# Fitting a nanobody to the small subunit of exodeoxyribonuclease 7

A surface rich in glutamate, glutamine and threonine is already well satisfied by water, and a binder must repay each polar group it buries with a suitable partner. The small subunit of exodeoxyribonuclease 7 poses this problem at an acidic, largely helical site with only scattered hydrophobic side chains.

The target sequence is: MSEEQPTFEENLATLETIVAQLEQGDIPLEQALTQFQKGVALSKELQTTLQDAEKTLTTMMNDSDQEVAFETPQGGTGDAD

The starting nanobody (VHH) is: QLQLVESGGGLVQAGGSLRLSCTASGFPLFLGWFRQGPGKEREFVASISANVPYTYYADSVKGRFTISRDNAKNTLYLQMNSLKSEDTAVYYCATLTDVGPSMRSVSSYDYWGKGTRVTVSS

Computed backbone of the complex, before any changes:
Amino acid sequence: MSEEQPTFEENLATLETIVAQLEQGDIPLEQALTQFQKGVALSKELQTTLQDAEKTLTTMMNDSDQEVAFETPQGGTGDAD
Amino acid sequence: QLQLVESGGGLVQAGGSLRLSCTASGFPLFLGWFRQGPGKEREFVASISANVPYTYYADSVKGRFTISRDNAKNTLYLQMNSLKSEDTAVYYCATLTDVGPSMRSVSSYDYWGKGTRVTVSS
């Protein structure tokens, strides 16, 4: 059985559930402290994922700009049209 | 200590409907329904978050099954419509109490009920 990893959306839903549960205040103190710690760790994981996605997008934009400049007609290789 | 008790199983003809119930105490993050058909491994059916209305369904049951929860009664429901013979299985209620595991994975759930049998005749 392959280990399944949660998606970004699943992790976000889990974090929102933790927050809602803590806000209700019904949860026992010891469990609340544990869930808070796990929520902070999860929040950091989600933040890292967003930062990595942002870096990927930036890289794609730079490659696109470089790609356009590299493909100027004057600088082309080989045959005319 | 979490206690899970399922009910509502039975014999139903294909195309029919059943509603399963599960009483679940405690403070889980997610509650789910899983099923085990004859000679098969236990598989995910549906899950719902405890305090926020996020729901998840296996592709095989989307549009036919609806998971819901009554927080005041600590009761989880699974409304099963348009039942097929392939839905024949023992259905288990389960709770997930820890961060990180997928709410769609059997291995992620910590506590399990004894199950309720659903038989769909053709």

Residues are numbered sequentially along each chain, without an antibody numbering scheme. All structures and changes in binding are computed, and none has been checked by experiment. Replacements are always in the binder, whose recognition loops are CDR1, CDR2 and CDR3. The starting design, which has no reliably modelled position on the target, is the first running best.

## 1. L29G and S105T

L29G removes a CDR1 side chain, and S105T adds a methyl group in CDR3. Neither original residue has assignable contacts. If tested, the variant should come out behind the running best. Its placement is also uncertain, so contacts cannot explain the loss, and the starting design stays.

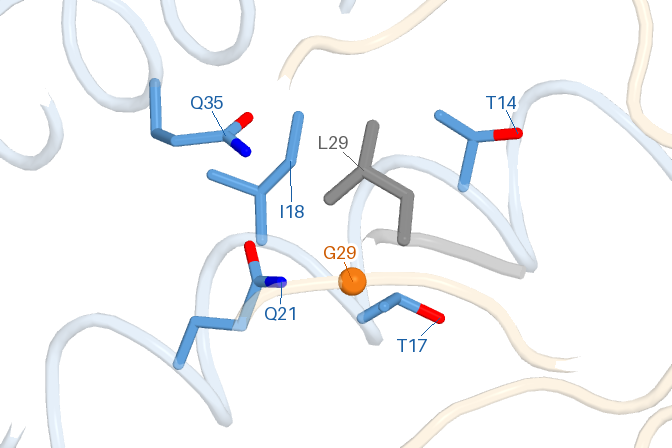
L29G is shown near target T14, T17, I18 and Q21, with the old side chain gray, the new one orange and target residues blue. These views use one predicted model apiece and draw its polar contacts as dashes; the text counts only contacts that most of the models share.

## 2. D98G, M103P and S105V

These CDR3 replacements remove a charge, constrain the backbone and trade a hydroxyl for hydrocarbon, all at positions with unknown partners. Set against the running best, the variant is about the same in predicted binding. No dependable arrangement of the complex emerges, and the replacements are dropped.

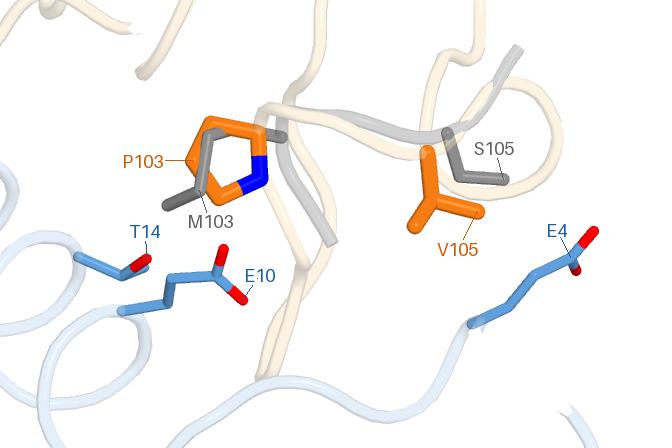
M103P and S105V are shown with target E4, E10 and T14.

## 3. S108A

S108A removes a hydroxyl late in CDR3, from a serine whose contacts are undefined. The variant's modelled grip on the target is tighter than before, and it becomes the running best. The binder now has a credible placement, yet A108 makes no lasting contact with the target. The benefit is probably indirect, perhaps through the conformation of the loop.

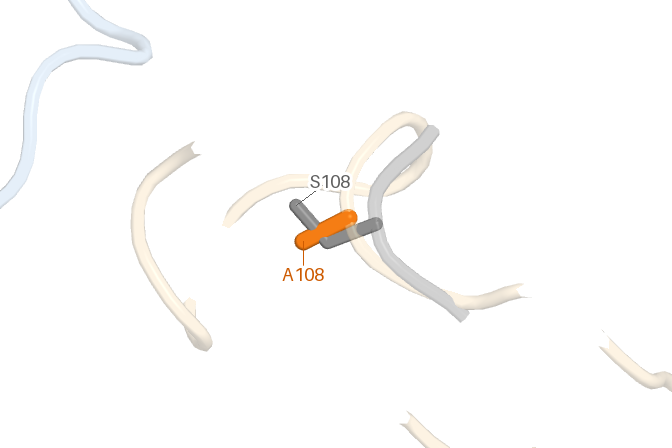
S108A is shown with no target residue near enough to draw.

## 4. V99T and P101Y

V99T puts a hydroxyl on a CDR3 residue that rests against target L42, while P101Y replaces a proline lying on target E4. Relative to the running best, the pair is predicted to make a better binder, and both are kept.

T99 lies against target T14 and K38, whereas Y101 only grazes target P6. The backbone of binder F27 gains a hydrogen bond to target Q21, and binder S102 loses its backbone bond with target E4. Threonine may suit its polar neighbours, or removing proline may relax the loop; the effects are not separated.

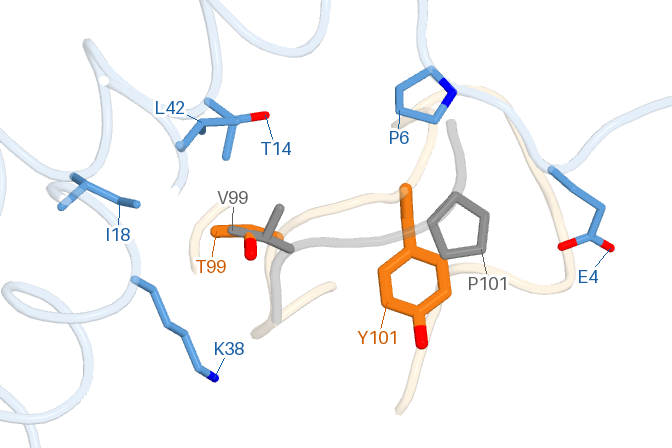
V99T and P101Y are shown with target E4, P6, T14, K38 and L42.

## 5. F27H, D98E and S102Y

In CDR1, F27 lies against target D26, I27, P28 and Q31, and its backbone bonds to target Q21 and Q31. In CDR3, D98 forms a salt bridge with target K38, and S102 hydrogen-bonds to target E10. With histidine, glutamate and tyrosine in their places, the binder is expected to fall far behind the running best, which stands. The complex loses its defined arrangement. A more polar ring, a longer acid or added bulk could each be responsible.

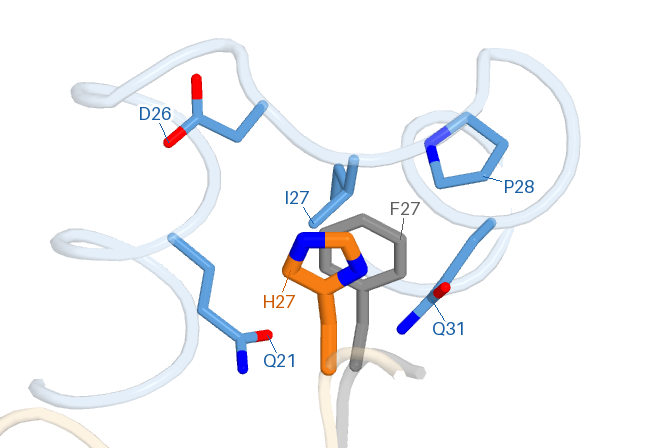
F27H is shown with target D26, I27, P28 and Q31.

## 6. T99Y and M103Y

Tyrosines replace T99, which contacts target T14 and K38, and M103, which rests on target E10. Compared with the running best, the variant has inferior computed binding and is set aside.

Y99 meets target K38 and L42, and Y103 stays on target E10. Binder N51 reaches target Q24 and the backbone of binder T97 bonds to target K38, but binder S107 loses a hydrogen bond to target E4. The rings may fit poorly despite the added contacts.

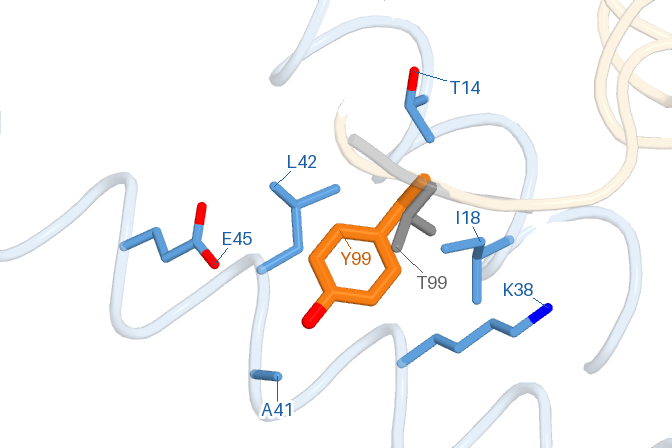
T99Y is shown with target T14, I18, K38 and L42.

## 7. F30W, Y54T and M103P

F30W enlarges a CDR1 ring lying on target A13 and T14. Y54T shortens a CDR2 residue that touches target A13 and hydrogen-bonds to target E16, and M103P alters the contact with target E10. The predicted grip is tighter than before, and all three are carried forward.

W30 keeps the contact with target A13 and hydrogen-bonds to target T14, as an indole can and a phenyl ring cannot. T54 retains only target A13, and P103 remains on target E10. Binder S49 gains a hydrogen bond to target T17, while binder N51 and V52 settle on target T17 and E16, respectively. Binder S107 loses its bond to target E4. A closer fit of CDR2 plausibly contributes, although no single replacement can be credited.

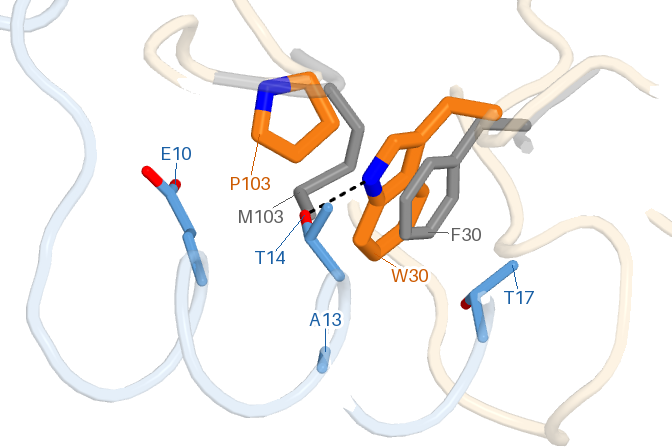
F30W and M103P are shown with target E10, A13, T14 and T17.

## 8. F27V, P28L, L29Q and W30N

This variant rewrites a continuous stretch of CDR1. F27 covers the target loop around I27, the backbone of binder P28 bonds to target Q21, L29 rests on target T17 and I18, and W30 engages target A13 and T14. Relative to the running best, the changes make a far poorer binder in the prediction and are discarded. No trustworthy placement remains, probably because so much aromatic and hydrophobic surface disappears at once.

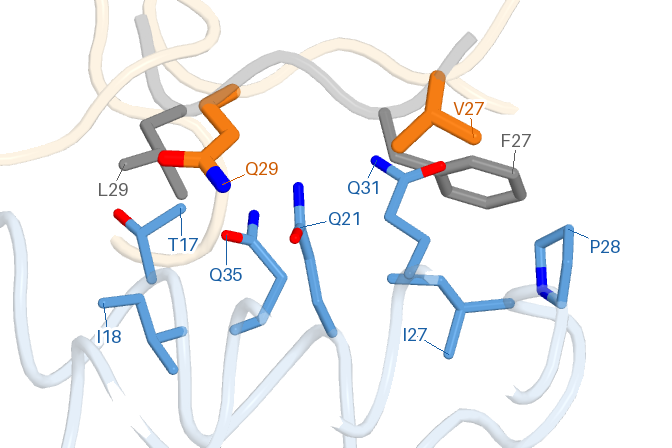
F27V and L29Q are overlaid on the earlier design's pose, near target T17, I18, I27 and Q31.

## 9. S105T

S105T now appears alone, at a CDR3 serine that just brushes target E3. If tested, it should come out about level with the running best. T105 hydrogen-bonds to the backbone of target E3 and leans on target E4. Such contacts with a presumably mobile terminus may be worth little, and the replacement is not adopted here.

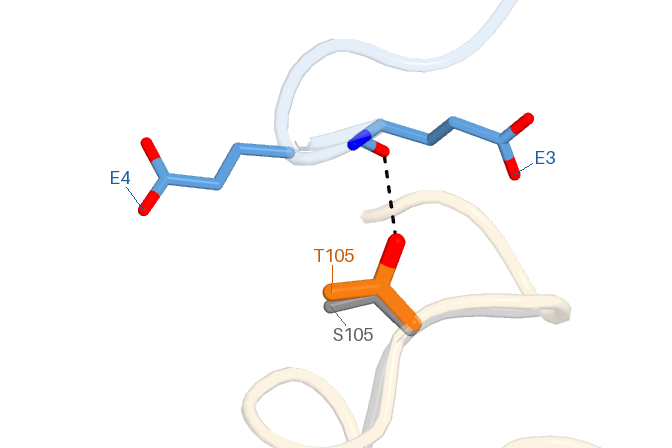
S105T is shown with target E3 and E4.

## 10. N51A

N51A trims a CDR2 amide that touches target T17, A20 and Q21 and hydrogen-bonds to target Q21 and Q24. Set against the running best, the variant is practically indistinguishable in modelled binding, so the running best is unchanged. A51 touches only target T17, which binder L29 no longer reaches. The amide's bonds may merely repay the cost of removing its water.

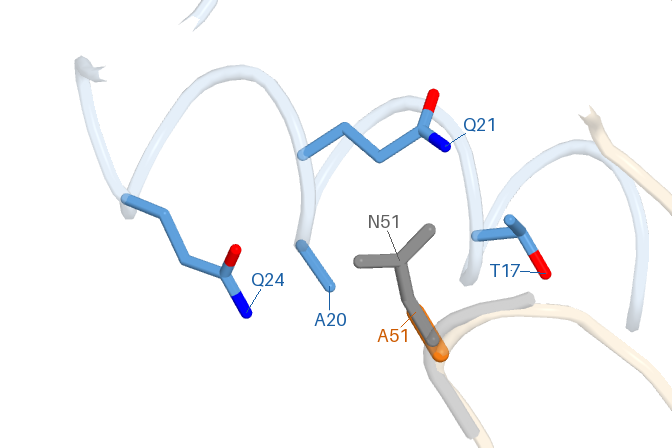
N51A is shown with target T17, A20, Q21 and Q24.

## 11. F27K, T99L and Y101F

F27K exchanges the ring on the target loop for a cation. T99L and Y101F remove hydroxyls from residues in light contact, the former with target T14, I18, K38 and L42 and the latter with target P6. The computed grip is looser than before, and the variant is rejected.

K27 forms a salt bridge with target D26 but gives up the ring's broad packing. L99 presses on target K38 and L42, F101 still skims target P6, and binder L29 leaves target T17. An exposed ion pair may be poor compensation for an aromatic contact, though the other replacements could share the blame.

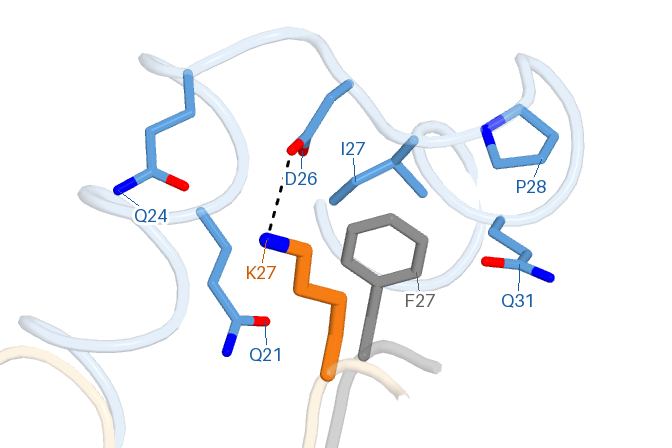
F27K is shown with target D26, I27, P28 and Q31.

## 12. S49M and T99R

Long side chains replace S49, which hydrogen-bonds to target T17, and T99, which sits lightly among target T14, I18, K38 and L42. Relative to the running best, the pair is predicted to make a much poorer binder and is not kept. The complex can no longer be modelled with confidence. Methionine lacks the bonding hydroxyl, and arginine may crowd the interface or repel target K38.

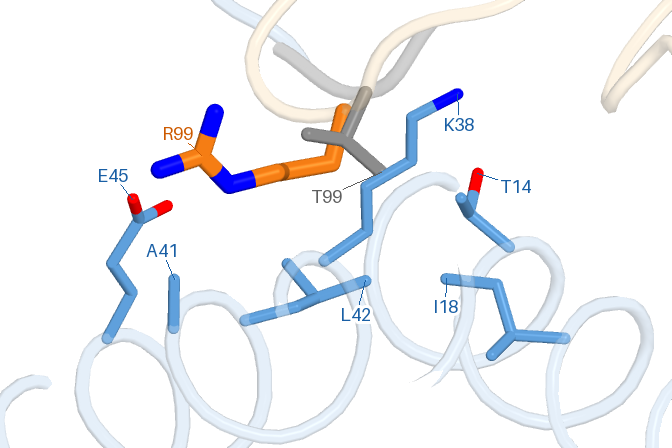
T99R is shown with target T14, I18, K38 and L42.

## 13. N51A, L96A, S105T and S107E

N51A again removes the amide bonded to target Q21 and Q24. In CDR3, L96 has no persistent target partner, while S105 and S107 graze target E3 and E4, respectively. If the combination is tested, it should come out ahead of the running best, which it now succeeds.

A51 rests on target T17 as binder L29 leaves it, A96 makes no stable contact, and T105 skims target E3 and E4. E107 lies against target E4 despite their like charges. Binder Y101 also meets that glutamate, and binder S102 regains its backbone bond with it. Since N51A and S105T are each about neutral alone, the gain probably involves L96A, S107E or their combined effect with the others on CDR3.

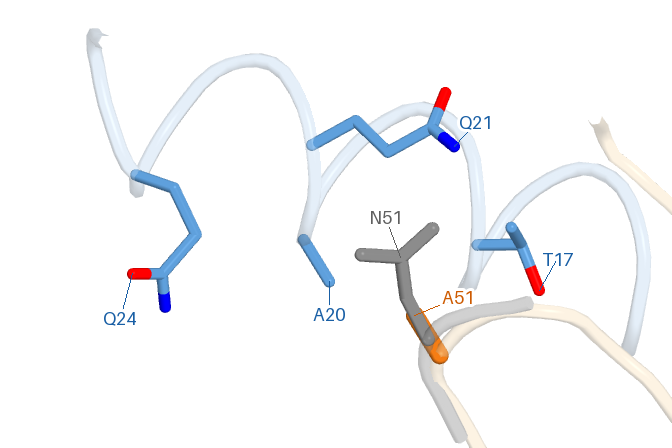
N51A is shown with target T17, A20, Q21 and Q24.

## 14. E107H

E107H removes the carboxylate lying beside target E4. Compared with the running best, the variant shows much the same predicted binding, and E107 stays. H107 contacts and hydrogen-bonds to target E4, and binder S102 and T105 also close against it. The apparent repulsion may therefore cost little, perhaps because solvent screens it.

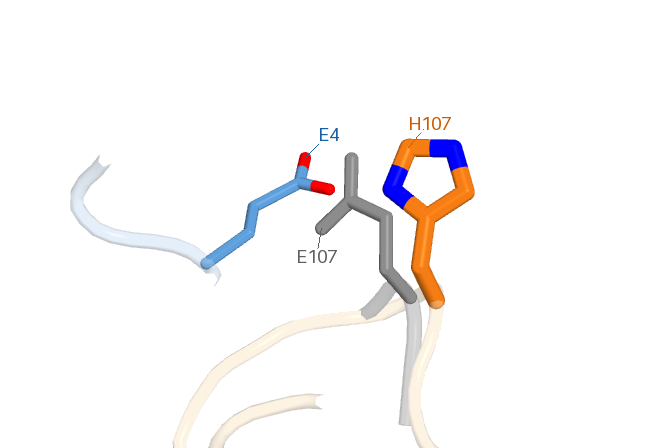
E107H is shown with target E4.

## 15. S102L

S102L replaces a CDR3 serine that hydrogen-bonds to target E10 and pairs backbone to backbone with target E4. The modelled grip is far looser than before, so serine is retained.

L102 lies along target E4, Q5 and P6 with neither bond. Binder F27, W30 and A51 gain contacts with target Q21, E10 and T17, respectively, but binder S49 loses its bond to target T17 and binder Y101 leaves target E4. This isolated replacement suggests that a small hydrogen-bonding residue secures the loop in a way that hydrophobic bulk cannot.

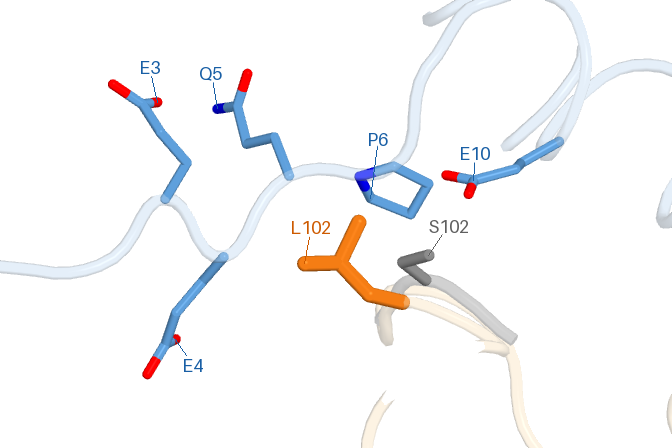
S102L is shown with target E4, Q5, P6 and E10.

## 16. F27L, D98W and P103K

These replacements remove the ring on the target loop, the aspartate paired with target K38 and the proline on target E10. Relative to the running best, they are expected to make a far poorer binder, and none is kept.

L27 touches only target Q21 and I27, W98 finds no steady partner, and K103 makes a backbone hydrogen bond to target E10 without a salt bridge. Binder W30 and A51 gain contacts, while binder S49 and E107 lose theirs. The broken ion pair and reduced loop packing are both likely causes.

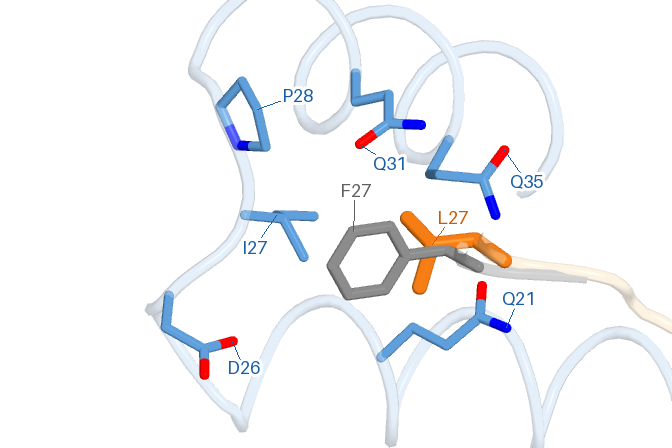
F27L is shown with target Q21, D26, I27, P28 and Q31.

## 17. F27T, G100N, Y101F and R104F

F27T shrinks the residue covering the target loop. In CDR3, G100 brushes target E4 and P6, Y101 rests on target E4, and R104 forms a salt bridge with target E10. If tested, this variant should come out far behind the running best, which stands. It has no reliable placement. Loss of the ring, the positive charge or glycine's backbone freedom could each contribute.

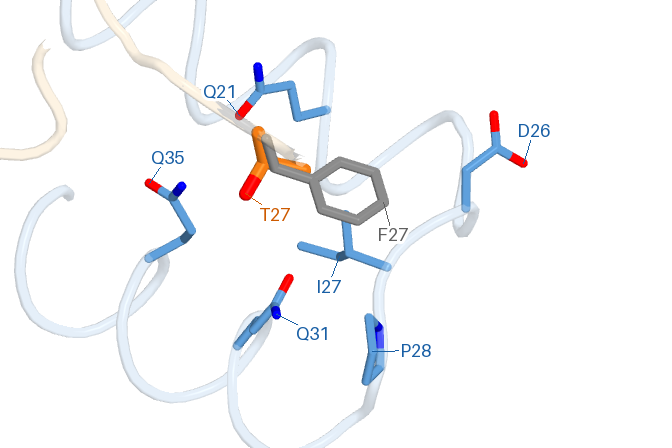
F27T is shown with target D26, I27, P28 and Q31.

## The resulting design and the preferences of the site

The best design overall is variant 13: QLQLVESGGGLVQAGGSLRLSCTASGFPLWLGWFRQGPGKEREFVASISAAVPTTYYADSVKGRFTISRDNAKNTLYLQMNSLKSEDTAVYYCATATDTGYSPRTVEAYDYWGKGTRVTVSS

It carries F30W, N51A, Y54T, L96A, V99T, P101Y, M103P, S105T, S107E and S108A. Its predicted binding is far better than that of the starting design, and its interface is modelled with moderate confidence.

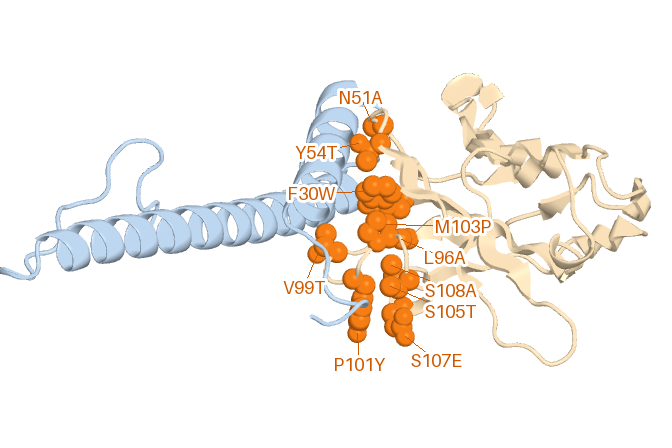
The final complex is shown with the target pale blue, the binder pale orange and side chains that differ from the start as orange spheres.

The predictions favor a hydrophobic CDR1, with F27 on the target loop from D26 to P28, L29 on target I18, and W30 on target A13 and bonded to target T14. Every variant that replaces F27 fares worse, although none changes it alone. In CDR2, modest side chains suit the helix face, with S49 bonded to target T17 and V52 and T54 against target A13.

In CDR3, the favored chemistry is polar: D98 pairs with target K38, and R104 and S102 engage target E10. Serine at 102 and alanine at 108 have the most direct support, the latter apparently acting from outside the interface. Extra hydrogen bonds at binder positions 51, 105 and 107 bring little predicted benefit by themselves. The predictions favor avoiding hydrophobic bulk at 102 and, on the weaker evidence of combined replacements, larger side chains at 99, loss of either salt bridge and loss of the phenyl ring at 27.